Nanobody replacements against a Streptomyces monooxygenase

The target is an antibiotic biosynthesis monooxygenase from an unclassified Streptomyces.

Target sequence: MPVTVVARWVAGEGHGDTIEKLLADITERSLAEPGCLAYSGYRAAGSDLEFVLIEEYADAGALERHQASDHYRDLVLGEVVPLLAERHVGRYTALRAA

Starting nanobody, numbered sequentially along the chain: QVKLEESGGGLVQAGGSLRLSCAASGSGFSFSDTGWFRQAPGKEREFVADIDLRESITYYADSVKGRFTIYRDNYKNTVYLQMNSLKPEDTAVYYCNALPDYTNKFYWGQGTQVTVSS

The predicted pose of the binder on its target:
Amino acid sequence: MPVTVVARWVAGEGHGDTIEKLLADITERSLAEPGCLAYSGYRAAGSDLEFVLIEEYADAGALERHQASDHYRDLVLGEVVPLLAERHVGRYTALRAA
Amino acid sequence: QVKLEESGGGLVQAGGSLRLSCAASGSGFSFSDTGWFRQAPGKEREFVADIDLRESITYYADSVKGRFTIYRDNYKNTVYLQMNSLKPEDTAVYYCNALPDYTNKFYWGQGTQVTVSS
């Protein structure tokens, strides 16, 4: 069963551009994962520090493999999270259209 | 209201050991993800270690691998960082960052000071 992840990152002051650059690299590497169906980052129109990530994985195992990847460890944990003021991560299942 | 509390910091000589604790003030909570980070004066916060309790996966920064161990005590809803063979370079305020099972928000603790003298 596919898993949708919605994450929200709020960068600490002065780190917005660094986060954007890191997110571009993370996006490219994540999309190369066989089970990563979608990975899209967005920077908020009203704030240069806020980002939303919308991610889709083929199943829970694919999400687990993403979290076990070198780029998650090295880029997300190693470079992004230390620069964040806020970090939200939610897992979701898609709703059918009526 | 979830509050994370770090403890176990202090002054120790190089080569010594300390164990840090990160616990939630709320009752009955599990953490689905917990990490330790540190910040030395004048430096940016850096990653130290992470544990994903549902997956039993642990990660370490290269600078601490082999010396630090992250683990959890399920009975107390506490995550520990055992720090062995401490070096002056490990001197920093150590913060936990954790995601309680019932929310989508990671919480930062207030930090505990670790000072390693040469």
């Amino acid at each position: 069963m596919p898993v949708t992840v919605v994450a929200r990152w709020v960068a600490g002051e002065g780190h917005g551009d660094t986060i954007e650059k890191l997110l571009a690299d993370i996006t490219e590497r994540s999309l190369a994962e066989p089970g990563c169906l979608a990975y899209s980052g967005y920077r908020a129109a009203g704030s240069d520090l806020e980002f939303v990530l919308i991610e889709e994985y083929a199943d829970a195992g694919a999400l687990e493999r993403h979290q076990a990847s070198d780029h998650y460890r090295d880029l997300v944990l190693g470079e992004v999270v230390p620069l964040l003021a806020e970090r939200h991560v939610g897992r979701y299942t898609a709703l059918r259209a009526a | 209201q979830v509050k994370l509390e770090e403890s176990g910091g202090g002054l120790v000589q190089a080569g010594g050991s300390l164990r840090l604790s990160c616990a939630a003030s709320g009752s009955g909570f599990s953490f689905s993800d917990t990490g330790w980070f540190r910040q030395a004066p004048g430096k940016e916060r850096e990653f130290v270690a992470d544990i994903d309790l549902r997956e039993s996966i642990t990660y370490y920064a290269d600078s601490v691998k082999g010396r630090f161990t992250i683990y959890r005590d399920n009975y107390k809803n506490t995550v520990y960082l055992q720090m062995n063979s401490l070096k002056p370079e490990d001197t920093a305020v150590y913060y936990c960052n954790a995601l309680p099972d019932y929310t989508n928000k990671f919480y930062w603790g207030q930090g505990t000071q670790v000072t390693v003298s040469s």

All structures here are modeled, so every effect on binding is a prediction rather than a measurement.

Q: Round 1 makes Y59G, N104Q, K105N and F106M. The binder's CDR2 Tyr59 hydrogen-bonds to the backbone of target Gln67 and Ala68 and rests against Tyr72, Arg73 and Leu77. In CDR3, Asn104 and Phe106 pair backbone to backbone with target Val89 and Arg87, and Lys105 lies against target His88. How does the variant compare?

A: Predicted affinity decreases, so the starting design remains the parent sequence, the best so far. The pose shifts. Asn105 and Met106 gain contact with target Glu86, but Gly59 holds nothing steadily and Gln104 loses the Val89 pairing. Those losses may outweigh the gains.

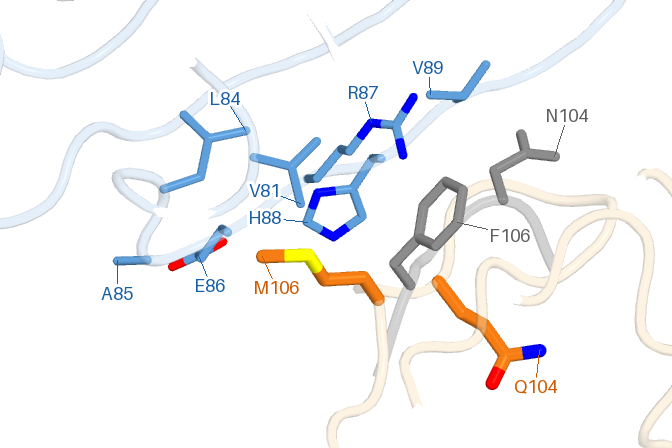
F106M and N104Q near target Arg87, His88 and Val89, with old side chains gray, new ones orange and target residues blue. In every panel, a dashed line is a polar contact in that particular model; the description keeps to bonds found in a majority of the models.

Q: Round 2 combines G28T, T34V, R54E and E55I. CDR1 Gly28 and Thr34 have no steady contacts, while CDR2 Arg54 and Glu55 sit near like charges, target Arg91 and Glu64 respectively. What happens?

A: The variant is far inferior by the score and has no reliable pose. Removing apparent repulsions is not enough here, and no single replacement can be blamed.

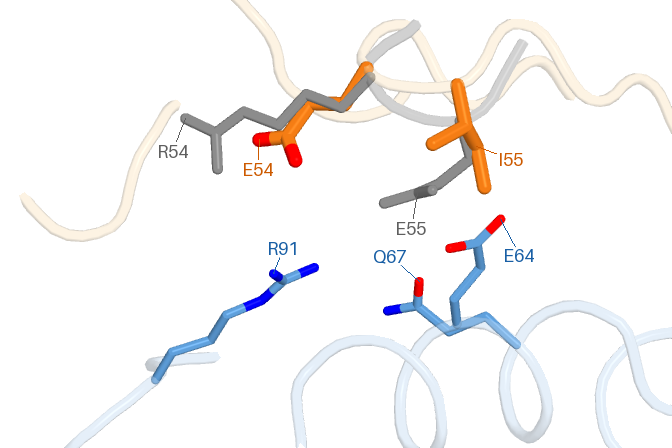
E55I and R54E, overlaid on the parent's pose, near target Glu64, Gln67 and Arg91.

Q: Round 3 tries N104R alone. Besides its backbone pairing, the binder's Asn104 nestles against target Val89 and Gly90 and hydrogen-bonds to Tyr92. How does arginine fare?

A: Predicted affinity decreases sharply, and the model cannot place the binder confidently. A long, charged side chain probably makes a poor substitute for the neutral amide.

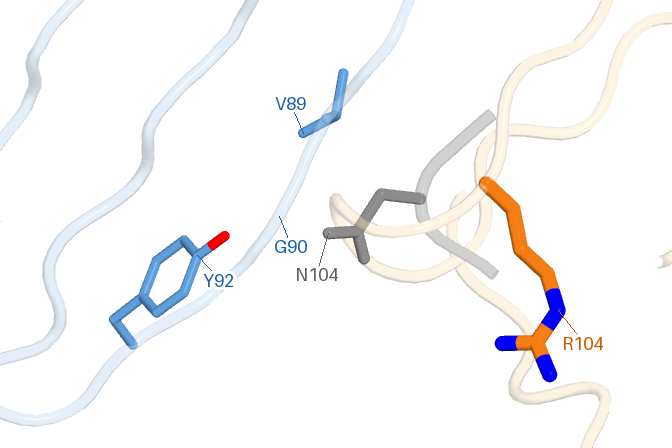
N104R beside target Val89, Gly90 and Tyr92.

Q: Round 4 makes I57K, Y59W, N104Q and K105Y. CDR2 Ile57 grazes target Glu64 and Ala68, Tyr59 spans the target's helical surface, and Asn104 and Lys105 line its strand. What is the effect?

A: The set is computed to be unfavorable. In a shifted pose, Lys57 has no steady partner, Trp59 keeps only target Arg73, and Tyr105 still meets target His88. Gln104 again loses its hydrogen bonds, which may contribute.

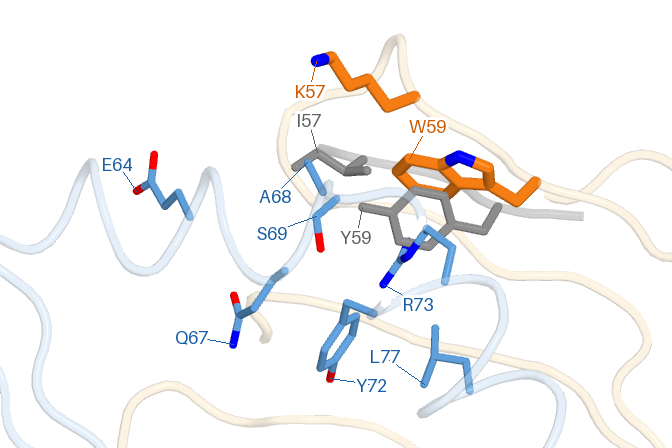
Y59W and I57K near target Glu64, Ala68 and Arg73.

Q: Round 5 is N104F, putting an aromatic ring where the binder's amide meets target Gly90 and Tyr92. What follows?

A: The variant is much inferior by the score. Phe104 keeps the backbone bond to target Val89 but loses the packing and the Tyr92 bond, and the pose moves. Backbone pairing alone appears insufficient.

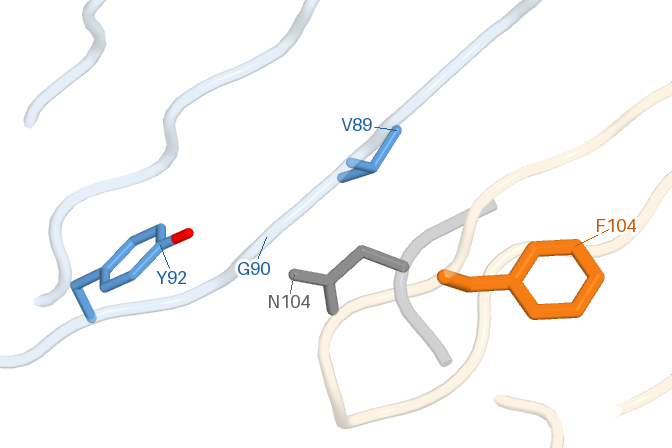
N104F with target Val89, Gly90 and Tyr92.

Q: Round 6 tests F106K. The binder's Phe106 lies against target Arg87 and Val89 and pairs with the Arg87 backbone. How does lysine compare?

A: It is computed to be strongly unfavorable, leaving no dependable pose. Lysine likely gives up the ring's flat packing surface while bringing positive charge near target Arg87.

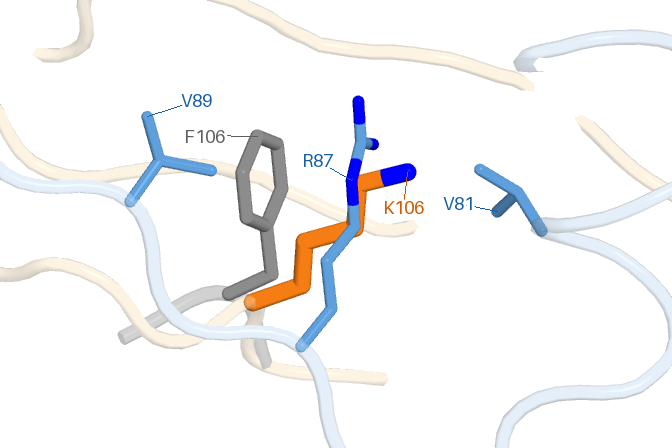
F106K, overlaid on the parent's pose, near target Val81, Arg87 and Val89.

Q: Round 7 makes N104I, a branched hydrophobe in place of the binder's contact with target Val89, Gly90 and Tyr92. What is predicted?

A: Predicted affinity decreases greatly, and the pose is uncertain. Isoleucine suits strands in general, but its side chain cannot hydrogen-bond to target Tyr92, a plausible cause.

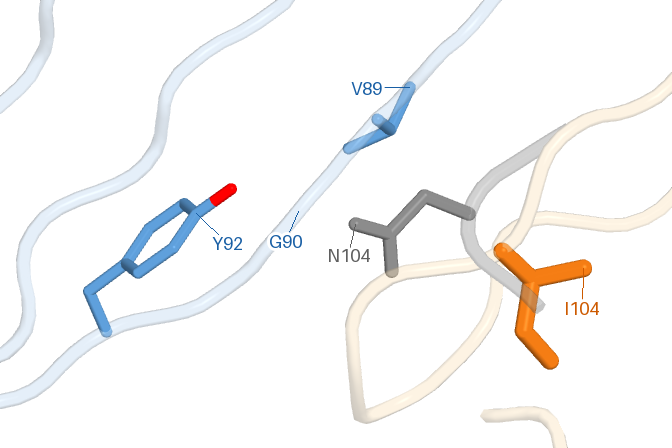
N104I next to target Val89, Gly90 and Tyr92.

Q: Round 8 tries N97T at the base of CDR3, where Asn97 only brushes target Val81 and Arg87. What does this do?

A: The design is far inferior by the score, with no settled pose. Such faint contacts do not explain the result, though Asn97 may help shape the loop.

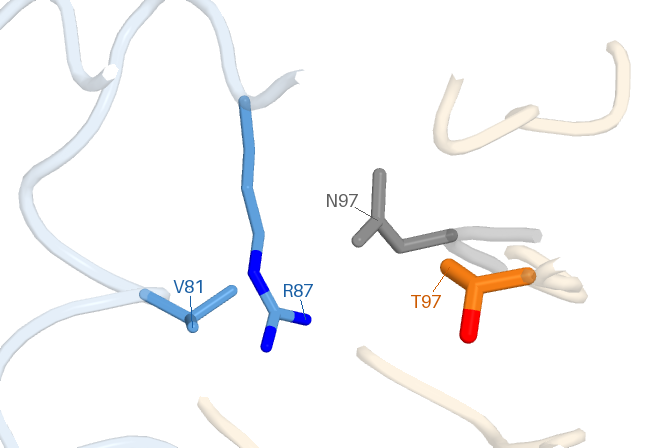
N97T near target Val81 and Arg87.

Q: Round 9 combines D52E, E55D, N104L and F106L. CDR2 Asp52 grazes target Gln67, Glu55 touches target Glu64, and Asn104 and Phe106 pair with the target strand. How does the combination fare?

A: It is computed to be highly unfavorable, and no reliable complex emerges. Losing both the amide at 104 and the ring at 106 is a likely cause, although the CDR2 replacements cannot be excluded.

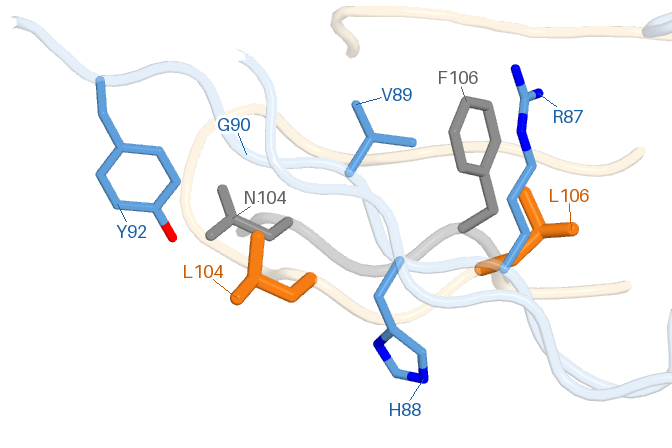
N104L and F106L along target Arg87, Val89 and Tyr92.

Q: Round 10 is D50S. CDR2 Asp50 rests against target Leu77. What comes of a smaller, neutral side chain?

A: Predicted affinity decreases steeply, and the binder's placement is uncertain. The Leu77 contact hardly accounts for this, so the aspartate may also support the binder's own structure.

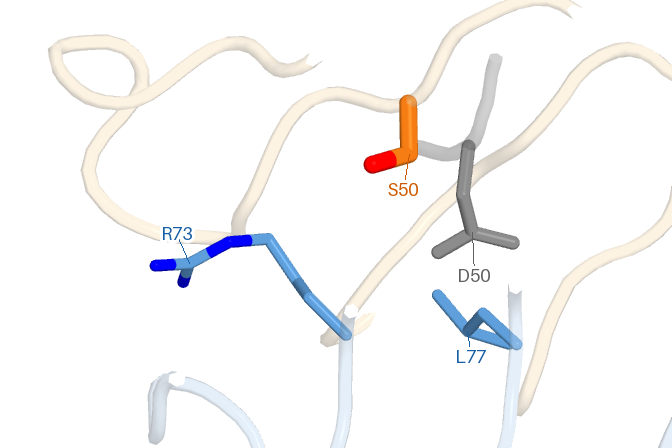
D50S near target Arg73 and Leu77.

Q: Round 11 makes N104V, setting a compact nonpolar group where the binder's Asn104 bonds to target Tyr92. What is the result?

A: Valine is far inferior by the score and yields no trustworthy pose. Since it is close to asparagine in size, excess bulk seems a weaker explanation than the missing amide.

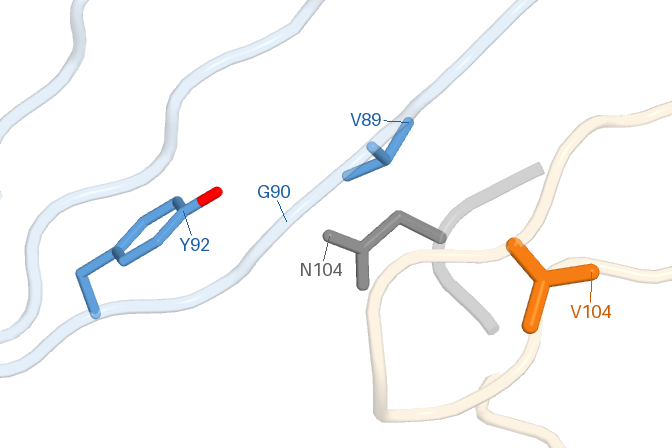
N104V facing target Val89, Gly90 and Tyr92.

Q: Round 12 tests N104G, removing the binder side chain that meets target Gly90 and Tyr92. How does it compare?

A: Predicted affinity decreases by a wide margin. Gly104 retains the backbone bond to target Val89 but no other contact. The pose shifts, and the binder's Tyr59 trades its backbone partners for target Asp74. The side chain at 104 apparently helps position the whole nanobody.

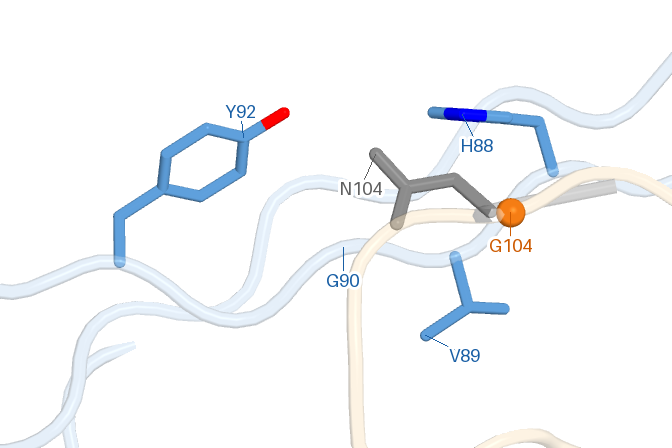
N104G beside target His88, Val89, Gly90 and Tyr92.

Q: Round 13 makes D33V, D50T, D52Y and F106I. CDR1 Asp33 skims target Tyr72, while Asp50 meets target Leu77, Asp52 grazes target Gln67 and Phe106 covers target Arg87 and Val89. What happens?

A: The set is computed to be very unfavorable, with no convincing pose. Positions 50 and 106 have each proved sensitive alone, so either might be responsible, as might the loss of three negative charges.

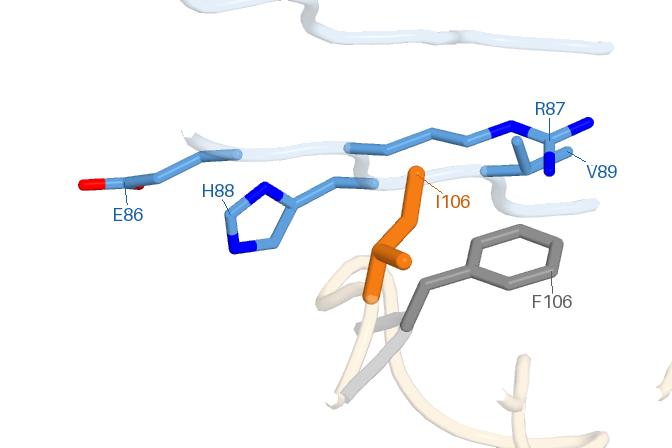
F106I, overlaid on the parent's pose, near target Glu86, Arg87 and Val89.

Q: Round 14 tries Y59A alone. The binder's Tyr59 bonds to the backbone of target Gln67 and Ala68 and touches Tyr72, Arg73 and Leu77. What does a methyl group do here?

A: Predicted affinity increases, and this becomes the parent sequence. Ala59 touches only target Arg73, but the binder's Asp52 and Glu55 now form salt bridges with target Arg91, and Ile57 settles against target Glu64, Gln67 and Ala68. Removing the ring may let CDR2 seat more closely. Glycine in round 1 came with other replacements, so it was no clean test of a small residue.

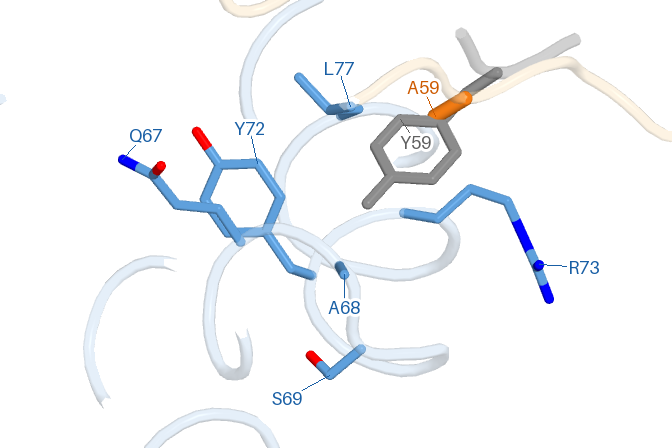
Y59A near target Gln67, Ala68, Arg73 and Leu77.

Q: Round 15 adds D52W, R54T, E55P and I57K in CDR2. Asp52 and Glu55 pair with target Arg91, Arg54 sits near that same positive charge, and Ile57 lies against target Glu64, Gln67 and Ala68. How does the variant fare?

A: It is inferior by the score, and the Y59A parent stays. Trp52 reaches target Gln67, Tyr72 and Leu77, and Pro55 still touches target Glu64, but Thr54 and Lys57 make only glancing contact. Both Arg91 salt bridges vanish, which probably costs more than the new packing supplies.

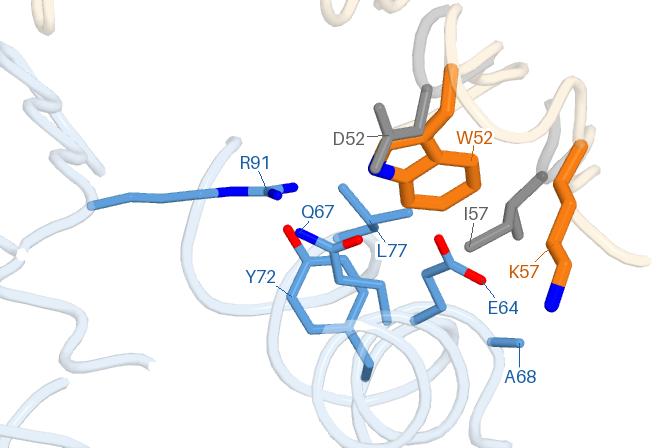
I57K and D52W near target Glu64, Gln67, Tyr72 and Arg91.

Q: Round 16 makes E55D, N104Q, K105R and F106Y. The binder's Glu55 contacts target Glu64 and Arg91, Asn104 bonds to target Val89 and Tyr92, Lys105 touches target His88, and Phe106 covers target Arg87 and Val89. What is the effect?

A: The set is computed to be favorable and is kept. Arg105 adds a salt bridge to target Glu86, and Tyr106 preserves the ring's contacts. Gln104, unlike in rounds 1 and 4, keeps all of asparagine's interactions. Asp55 loses the bridge to target Arg91, while Asp52 gains a hydrogen bond to target Gln67. The new charge pair on an intact strand pairing may explain the gain, but no replacement is isolated.

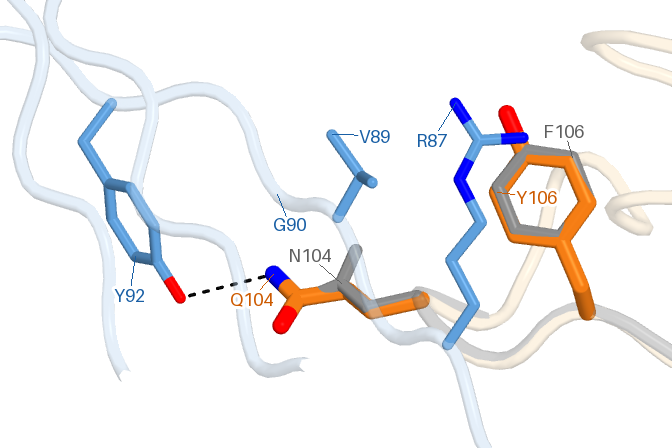
N104Q and F106Y along target Arg87, Val89, Gly90 and Tyr92.

The best design carries Y59A from round 14 and E55D, N104Q, K105R and F106Y from round 16. It is far superior to the start by the score, and its interface is modeled with confidence.

Final sequence: QVKLEESGGGLVQAGGSLRLSCAASGSGFSFSDTGWFRQAPGKEREFVADIDLRDSITAYADSVKGRFTIYRDNYKNTVYLQMNSLKPEDTAVYYCNALPDYTQRYYWGQGTQVTVSS

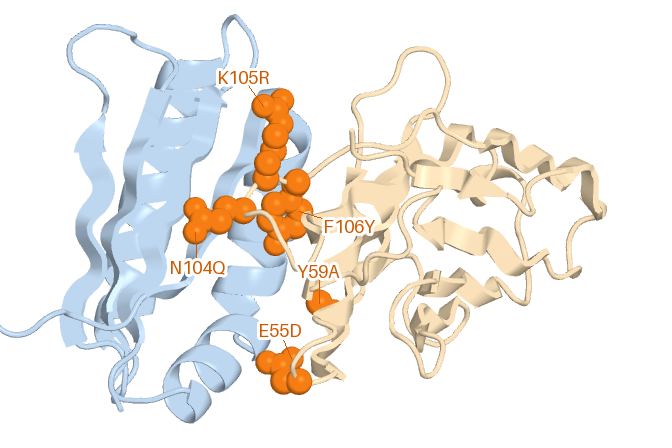
The whole final complex, with the target pale blue, the binder pale orange and side chains that differ from the start as orange spheres.

The predictions favor a binder whose CDR3 pairs with the target strand at Arg87 and Val89. Binder position 104 wants an amide that reaches target Tyr92, either asparagine or, with suitable neighbors, glutamine. Position 106 suits an aromatic ring, and arginine at 105 can pair with target Glu86.

Against the target's helices, the models prefer alanine to tyrosine at binder position 59. The best design also keeps Ile57 against target Ala68, Asp52 paired with target Arg91, and framework Phe37, Phe47 and Trp108 over the nonpolar patch of target Leu77, Gly78, Val81 and Pro82.

The predictions argue against hydrophobes, glycine or arginine at binder position 104, lysine at 106, and stripping the acidic residues from CDR2. They also favor retaining the binder's Asp50 and Asn97, which matter more than their modest contacts suggest.